Biochemist: The target is an RNA polymerase sigma-70 region 2 domain-containing protein from Deinococcus.

Target sequence: MSIVSHVELGADAPLDVHAALLHDMVASKGSDMTACIQTFHRLLFALAARYPFPDPEEAVYLALSDIRHCCPGWTSSRLPAKVWVLAVAKRRFDQVARVNPSDERC

Starting nanobody: QVQLQESGGGLVQAGGSLRLSCVASGRDFSSDVMVWFRQAPGKERKFVAAILGGDLQYAESVKGRFTISRDNAKNTVHLQMNSLKPEDTAVYYCHSYDYGTMKNYWGKGTQVTVSS

Structure prediction before any mutation:
Amino acid sequence: MSIVSHVELGADAPLDVHAALLHDMVASKGSDMTACIQTFHRLLFALAARYPFPDPEEAVYLALSDIRHCCPGWTSSRLPAKVWVLAVAKRRFDQVARVNPSDERC
Amino acid sequence: QVQLQESGGGLVQAGGSLRLSCVASGRDFSSDVMVWFRQAPGKERKFVAAILGGDLQYAESVKGRFTISRDNAKNTVHLQMNSLKPEDTAVYYCHSYDYGTMKNYWGKGTQVTVSS
Repeated sequence: MSIVSHVELGADAPLDVHAALLHDMVASKGSDMTACIQTFHRLLFALAARYPFPDPEEAVYLALSDIRHCCPGWTSSRLPAKVWVLAVAKRRFDQVARVNPSDERC
Repeated sequence: QVQLQESGGGLVQAGGSLRLSCVASGRDFSSDVMVWFRQAPGKERKFVAAILGGDLQYAESVKGRFTISRDNAKNTVHLQMNSLKPEDTAVYYCHSYDYGTMKNYWGKGTQVTVSS
């Protein structure tokens, strides 16, 4: 799977399944992880592969947990859903890998 | 204090090219998502392009025409805009979102005007 870009839905049906998921998660206050995992799992493992993690599955789990808990912040960010998800995951992966952790959470 | 400063805007004929730059200062941006937005008169700001590490994302309306790139050594992000159209006319903003503090950082914007 390429991280660089993904084909979106066609011109007359621009349903952003990533945005639809985040919208539902915001509405449910992050109560259901299953759809989040199914939708973002491959994307997050592709990003995690850029890090020297001894346990990339644990790092991805932490990132998914952050996405679940921080999803209300997606609306204020004004970012496309996929971009926001990757940004949250990158922040977590940087913290796990080697960067002095931020003391602040969402 | 975080500062983002855009440059490179101007007036260009349809079909022409411009290259925008955004210089960031006040902290290390090498791990940030850096984003270009644009705002046409009377409209809300719309996403144009983002760069996160090696991942590049584009609005559908600019795919194949615009290229985002980053020079971490200079703390600079670029937007190469080719095959410009009148509908690309807007103020272009450099943006960074700090996920730790949930703060949005915006540059002052640079005007791009594409004449037909």

Structural biologist: Every structure and every change in binding here is a prediction, not a measurement.

Biochemist: Numbering sequentially along each chain, what does glutamine in place of the binder's Leu56 do?

Structural biologist: Leu56, in CDR2, has no consistent contact with the target. The variant scores level with the starting design, which stays. Glutamine finds no partner either, which may explain the tie, although the pose shifts and binder Gln57 leaves target Lys82.

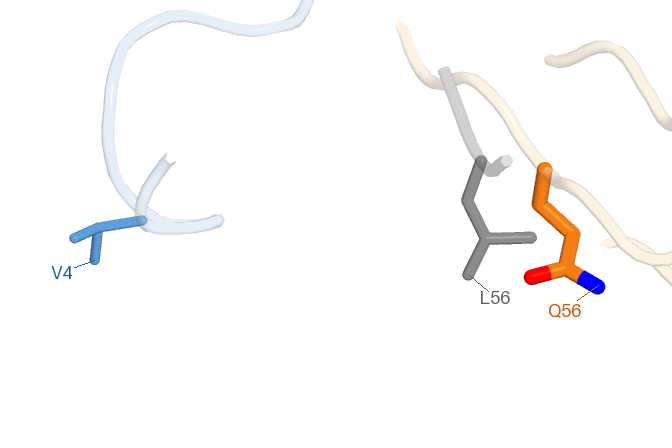
Glutamine (orange) in place of Leu56 (gray), with target Val4 (blue). Each close-up shows one of several predicted models, with close polar atoms joined by dashes; the discussion ignores those that don't recur across predictions.

Biochemist: And isoleucine in place of Val35, in CDR1?

Structural biologist: Val35 rests against target Leu79. This variant underperforms the starting design in silico. It cannot be placed reliably on the target, so crowding by the larger side chain is only a guess.

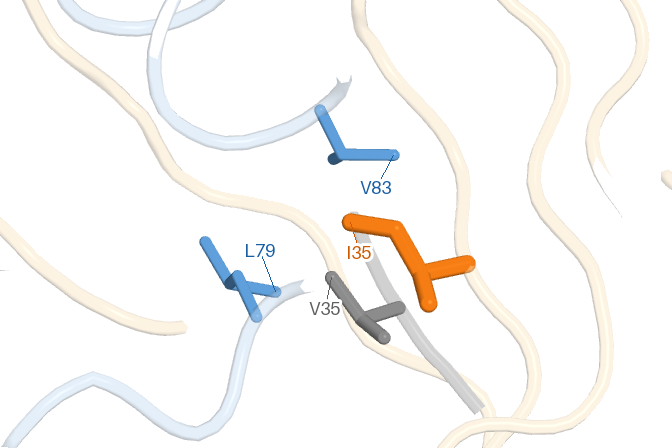
Isoleucine in place of Val35, with target Leu79 and Val83.

Biochemist: What about proline in place of Asn104, in CDR3?

Structural biologist: Asn104 hydrogen-bonds to the backbone of target Ser76. The variant scores about the same and is not kept. Proline makes no lasting contact, suggesting that the bond is dispensable.

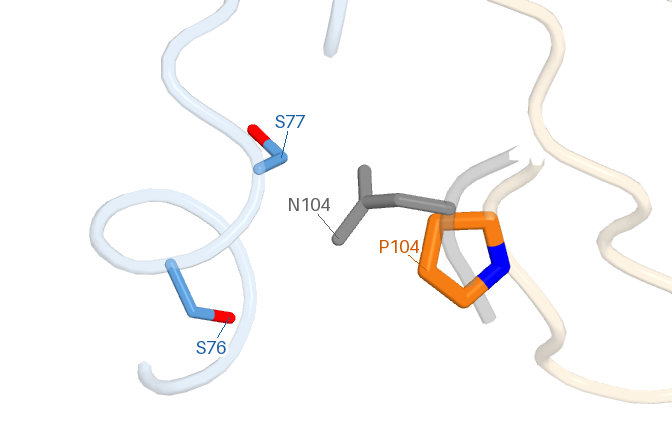
Proline in place of Asn104, with target Ser76 and Ser77.

Biochemist: Suppose we combine phenylalanine in place of both Ser31 and Val35, tyrosine in place of Gly54, and asparagine in place of Asp55?

Structural biologist: In CDR1, Ser31 hydrogen-bonds to target Asp94 and Val35 meets Leu79. In CDR2, Gly54 and Asp55 graze target Arg50, and Asp55 also brushes Leu86. The combination scores below the starting design. With no dependable pose, the cause remains open.

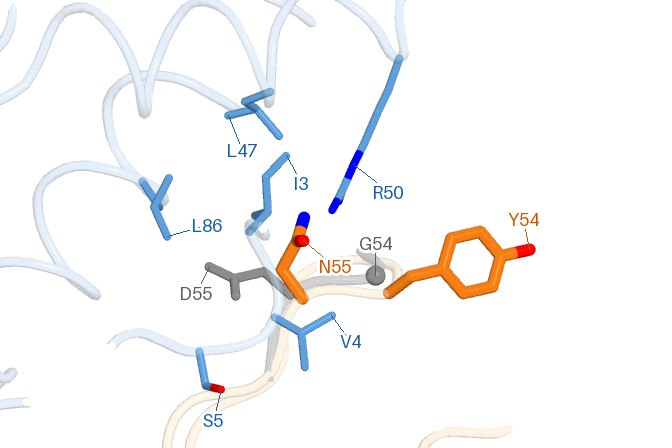
Asparagine in place of Asp55 and tyrosine in place of Gly54, overlaid on the earlier pose, with target Arg50 and Leu86.

Biochemist: What about just glycine in place of Asp55?

Structural biologist: Asp55 has only those glancing contacts with target Arg50 and Leu86. Glycine underperforms in silico and leaves the pose uncertain. Lost charge or a looser loop could be responsible.

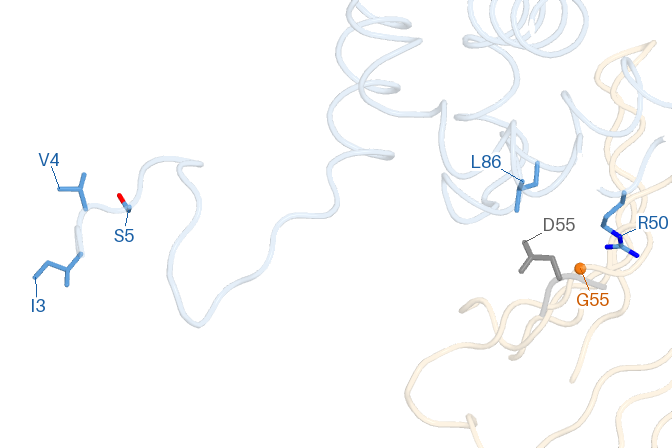
Glycine in place of Asp55, with target Arg50 and Leu86.

Biochemist: And phenylalanine in place of Gln57, in CDR2?

Structural biologist: Gln57 lies against target Lys82 and Val83. The variant scores far above the start and becomes the best design so far. The pose shifts, binder Ala50 leaves Val83, and the ring settles against target Leu9, Val83 and Leu86. That hydrophobic patch probably suits an aromatic ring much better than a polar amide.

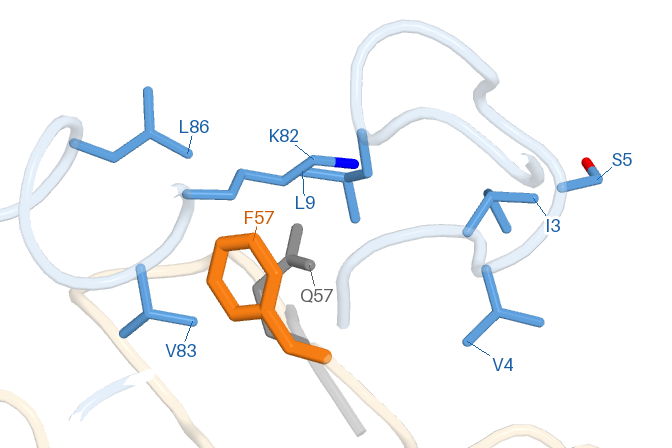
Phenylalanine in place of Gln57, with target Leu9, Lys82, Val83 and Leu86.

Biochemist: How does leucine in place of Phe57 compare?

Structural biologist: The ring spans target Leu9, Val83 and Leu86. Leucine scores below it. It retains only Val83, which binder Phe47 now also touches. Hydrophobicity alone seems insufficient without the ring's reach.

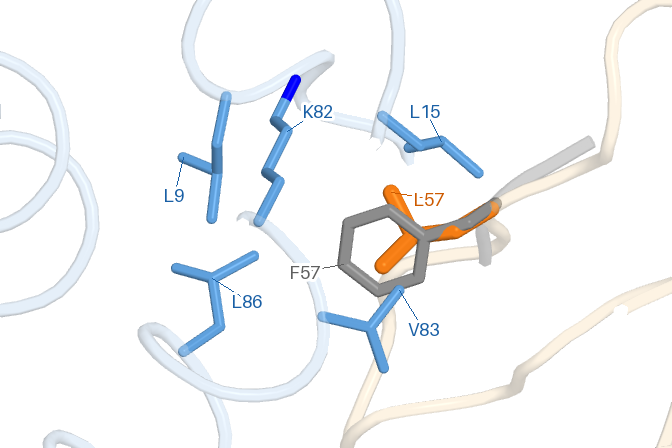
Leucine in place of Phe57, with target Leu9, Val83 and Leu86.

Biochemist: Take glutamate in place of Asp55, glutamine in place of Phe57, phenylalanine in place of Tyr97 and threonine in place of Met102.

Structural biologist: Asp55 now forms a salt bridge with target Arg50, and Phe57 covers the hydrophobic patch. In CDR3, Tyr97 meets target Ser77, Leu79 and Trp84 and hydrogen-bonds to Gly73's backbone, while Met102 touches target Cys70 and Gly73. The variant scores far below the best design so far. The salt bridge and the ring packing at 97 survive, but the hydrogen bond goes, Gln57 holds only target Val83, and Thr102 just grazes target Cys106. Lost packing is a plausible cause, though no substitution is isolated.

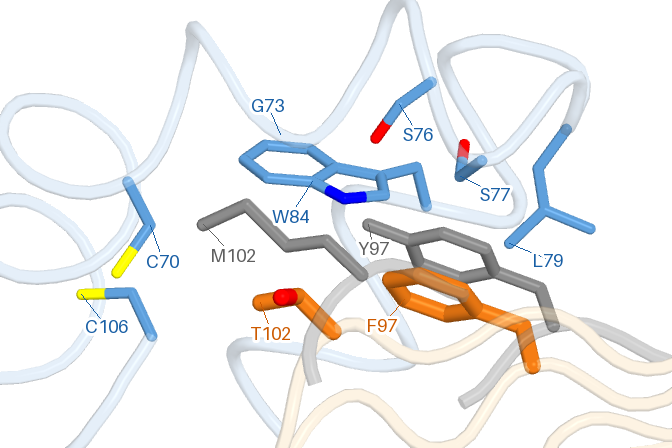
Phenylalanine in place of Tyr97 and threonine in place of Met102, with target Cys70, Gly73, Leu79 and Trp84.

Biochemist: What happens with lysine in place of Tyr99?

Structural biologist: This CDR3 tyrosine leans on target Ala87 and Arg91. Lysine outperforms it in silico and is carried forward. It keeps both contacts and adds a backbone hydrogen bond to Arg91. Binder Tyr97 switches its hydrogen bond from target Gly73 to Trp84, and Phe57 loses target Leu9. Since lysine and arginine are both positive, the gain more likely reflects fit than attraction between them.

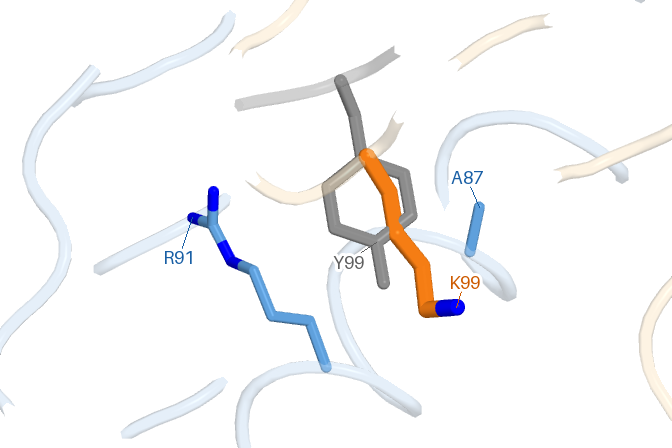
Lysine in place of Tyr99, with target Ala87 and Arg91.

Biochemist: And glutamine in place of Phe57, by itself?

Structural biologist: Phe57 now contacts target Gly10, Leu15, Val83 and Leu86. The variant underperforms by a wide margin in silico. Glutamine reaches only target Lys82 and Val83, and although binder Ala50 regains Val83, binder Phe47 loses Leu15. This again points to the value of covering the hydrophobic patch.

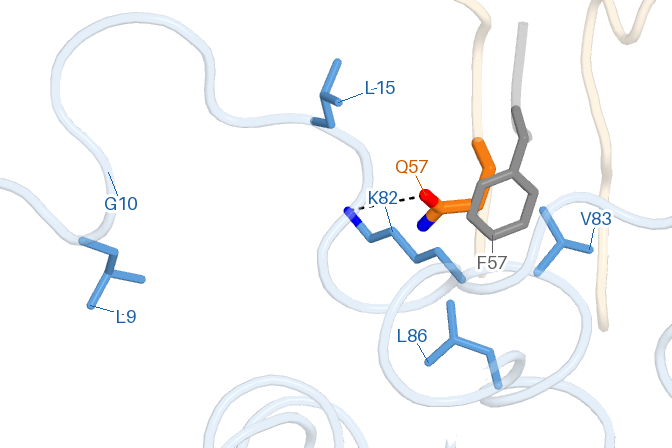
Glutamine in place of Phe57, with target Leu15, Lys82, Val83 and Leu86.

Biochemist: What does asparagine in place of Asp55 do alone?

Structural biologist: Asp55 pairs with target Arg50. The neutral amide scores below the best design so far. The salt bridge disappears, Asn55 merely brushes target Leu47, and a shifted pose takes binder Phe47 off target Leu15 and Phe57 off Gly10 and Leu15. As the side chains are similar in size, charge probably matters.

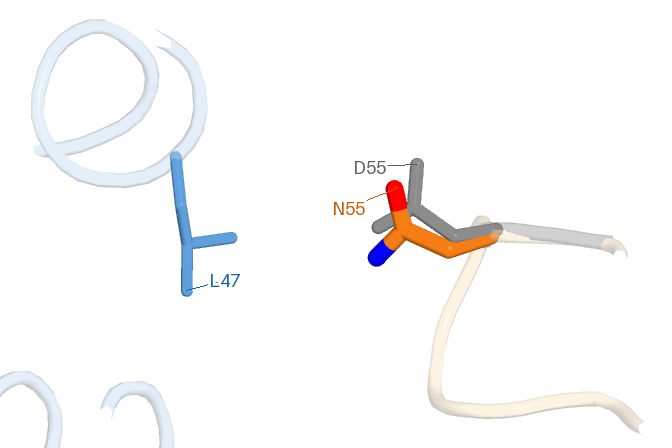
Asparagine in place of Asp55, with target Leu47 and the earlier binder overlaid on the new pose.

Biochemist: How about arginine in place of Gly100, in CDR3?

Structural biologist: Gly100 hardly reaches target Arg91. The two designs score about evenly, so glycine stays. Arginine also only skims Arg91, apparently adding little. The pose shifts and the same Gly10 and Leu15 contacts go, so those may not be essential.

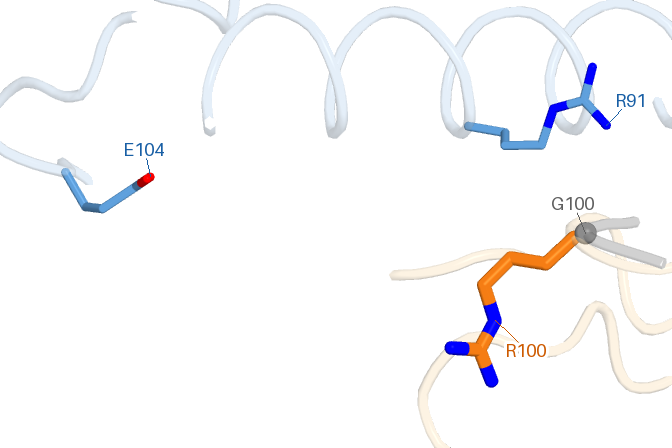
Arginine in place of Gly100, with target Arg91 and Glu104.

Biochemist: And histidine in place of Asp55?

Structural biologist: The aspartate's partner is still target Arg50. Histidine underperforms in silico. It lies against Arg50 without a salt bridge, and the pose again moves off target Gly10 and Leu15. Simple contact seems a poor substitute for charge pairing.

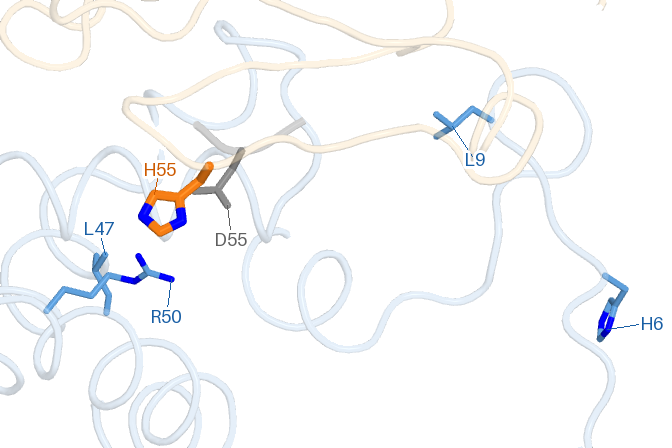
Histidine in place of Asp55, with target Leu47 and Arg50.

Biochemist: Consider methionine in place of Leu52, glutamate in place of Asp55, lysine in place of Tyr97 and leucine in place of Lys99.

Structural biologist: Leu52, in CDR2, sits against target Leu86, Ala87 and Lys90, and Asp55 pairs with Arg50. Tyr97 contacts target Ser77, Leu79 and Trp84, while Lys99 meets Ala87 and Arg91. This set scores far below the best design so far. Met52 and Glu55 preserve their contacts, but Lys97 only grazes Leu79, and Leu99 trades Arg91 for Lys90. The pose shifts off target Gly10 and Leu15, and gains elsewhere, including a salt bridge from binder Glu44 to target Arg78, do not compensate. Losing the ring at 97 may contribute, but the effects cannot be separated.

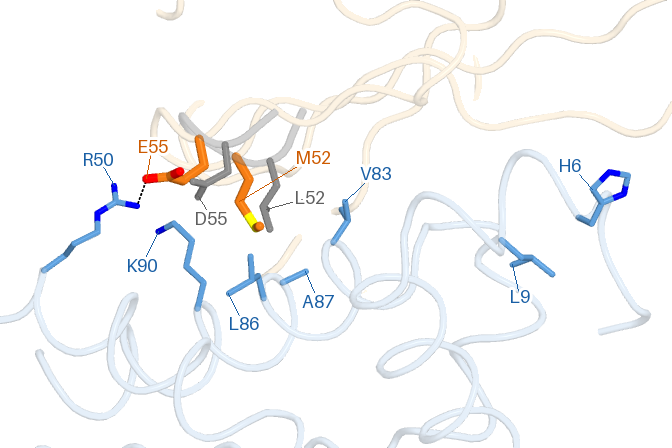
Methionine in place of Leu52 and glutamate in place of Asp55, with target Arg50, Leu86, Ala87 and Lys90.

Biochemist: What about leucine in place of Met102?

Structural biologist: Met102 touches target Cys70. In silico, the leucine variant underperforms. It loses Cys70 and only brushes target Arg91 and Cys106, perhaps because a branched side chain lacks methionine's flexible reach.

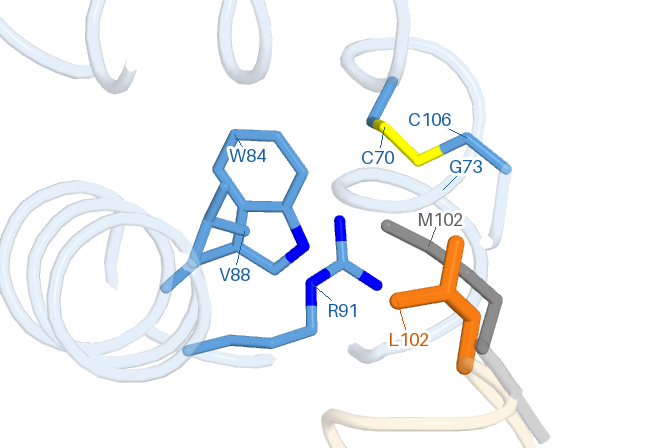
Leucine in place of Met102, with target Cys70, Arg91 and Cys106.

Biochemist: And proline in place of Asp55?

Structural biologist: Asp55 supplies the salt bridge to target Arg50. Proline scores far below it, and no trustworthy pose emerges. It removes the charge and may also distort CDR2 by restricting the backbone.

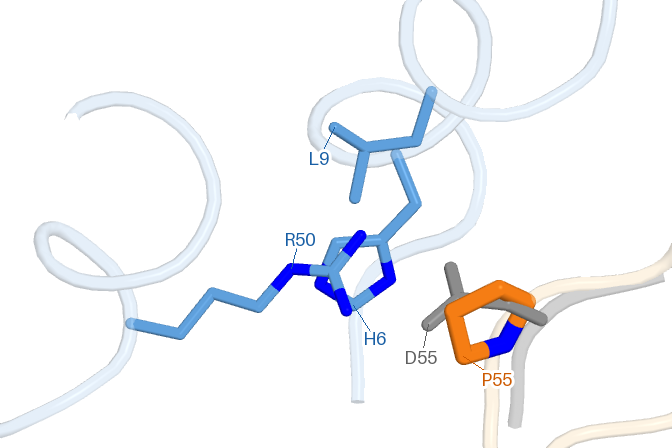
Proline in place of Asp55, overlaid on the earlier pose, with target His6, Leu9 and Arg50.

Biochemist: Suppose we put glycine in place of Asp55, asparagine in place of Phe57, and tryptophan in place of both Leu56 and Tyr97?

Structural biologist: Asp55 pairs with target Arg50, Leu56 grazes Gly10, Phe57 covers the hydrophobic patch, and Tyr97 meets target Ser77, Leu79 and Trp84. The variant underperforms heavily in silico. The salt bridge is gone, and Asn57 retains only target Val83. Trp97 keeps its packing and adds target Ala87, but loses the hydrogen bond to Trp84. The CDR2 losses could explain the drop, though none is isolated here.

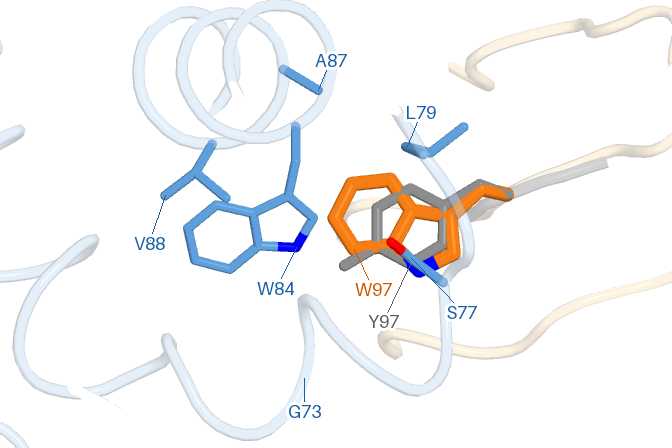
Tryptophan in place of Tyr97, with target Ser77, Leu79, Trp84 and Ala87.

Biochemist: What about proline in place of Leu56, tryptophan in place of Tyr58, phenylalanine in place of Tyr97 and tyrosine in place of Gly100?

Structural biologist: Leu56 and Tyr58, in CDR2, lightly touch target Gly10 and Leu15 respectively. Tyr97 has its packing and its hydrogen bond to target Trp84, and Gly100 skims Arg91. The variant scores above the best design so far and replaces it. Tyr100 now lies against Arg91, where an aromatic face could favor the positive charge. Phe97 keeps target Ser77, Leu79 and Trp84 without the hydrogen bond. Pro56 has no stable contact, Trp58 only brushes Leu15, and binder Trp106 leaves target Arg78. The credit belongs to the substitutions as a group.

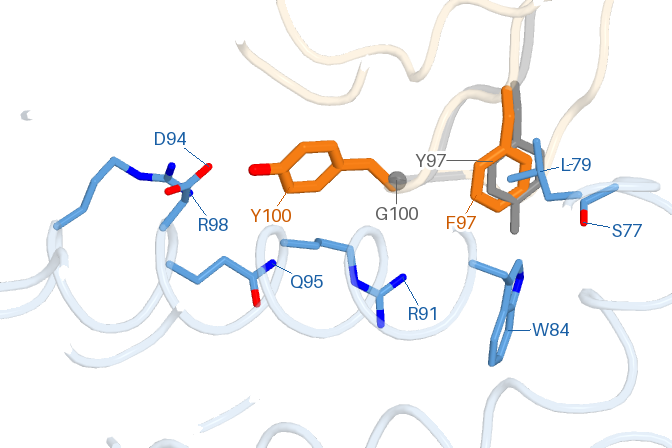
Phenylalanine in place of Tyr97 and tyrosine in place of Gly100, with target Ser77, Leu79, Trp84 and Arg91.

Biochemist: Which design is best overall?

Structural biologist: That one, carrying Pro56, Phe57, Trp58, Phe97, Lys99 and Tyr100. It scores far above the start, with a confidently predicted interface.

Its sequence: QVQLQESGGGLVQAGGSLRLSCVASGRDFSSDVMVWFRQAPGKERKFVAAILGGDPFWAESVKGRFTISRDNAKNTVHLQMNSLKPEDTAVYYCHSFDKYTMKNYWGKGTQVTVSS

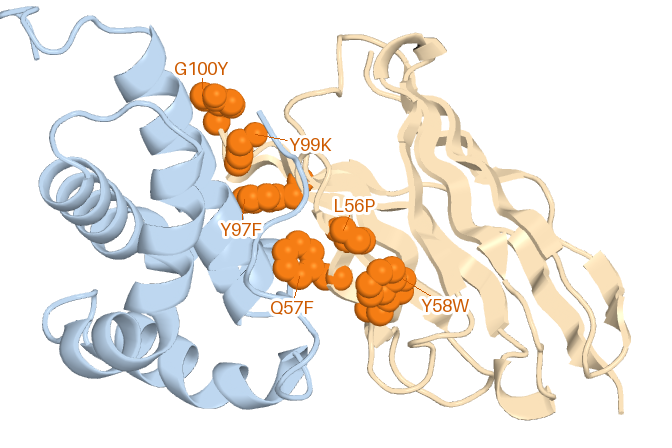
The final complex, with the target pale blue, the binder pale orange and the substituted side chains as orange spheres.

Biochemist: So what does this target want from a binder?

Structural biologist: The predictions most clearly favor two features of CDR2: phenylalanine at 57, covering target Leu9, Leu15, Val83 and Leu86, and a negative aspartate at 55, facing target Arg50. In CDR3, they favor lysine over tyrosine at 99, beside target Arg91, and flexible methionine at 102, against target Cys70. Aromatic rings at 97, on target Leu79 and Trp84, and at 100, on Arg91, also look useful, though that evidence comes only from combined substitutions. Binder Val35, Phe37, Phe47 and Leu52 supply further nonpolar packing, while positions 56 and 104 tolerate some change.

The predictions argue against smaller or polar side chains at 57, isoleucine at 35, leucine at 102, and removing the charge at 55, especially with proline.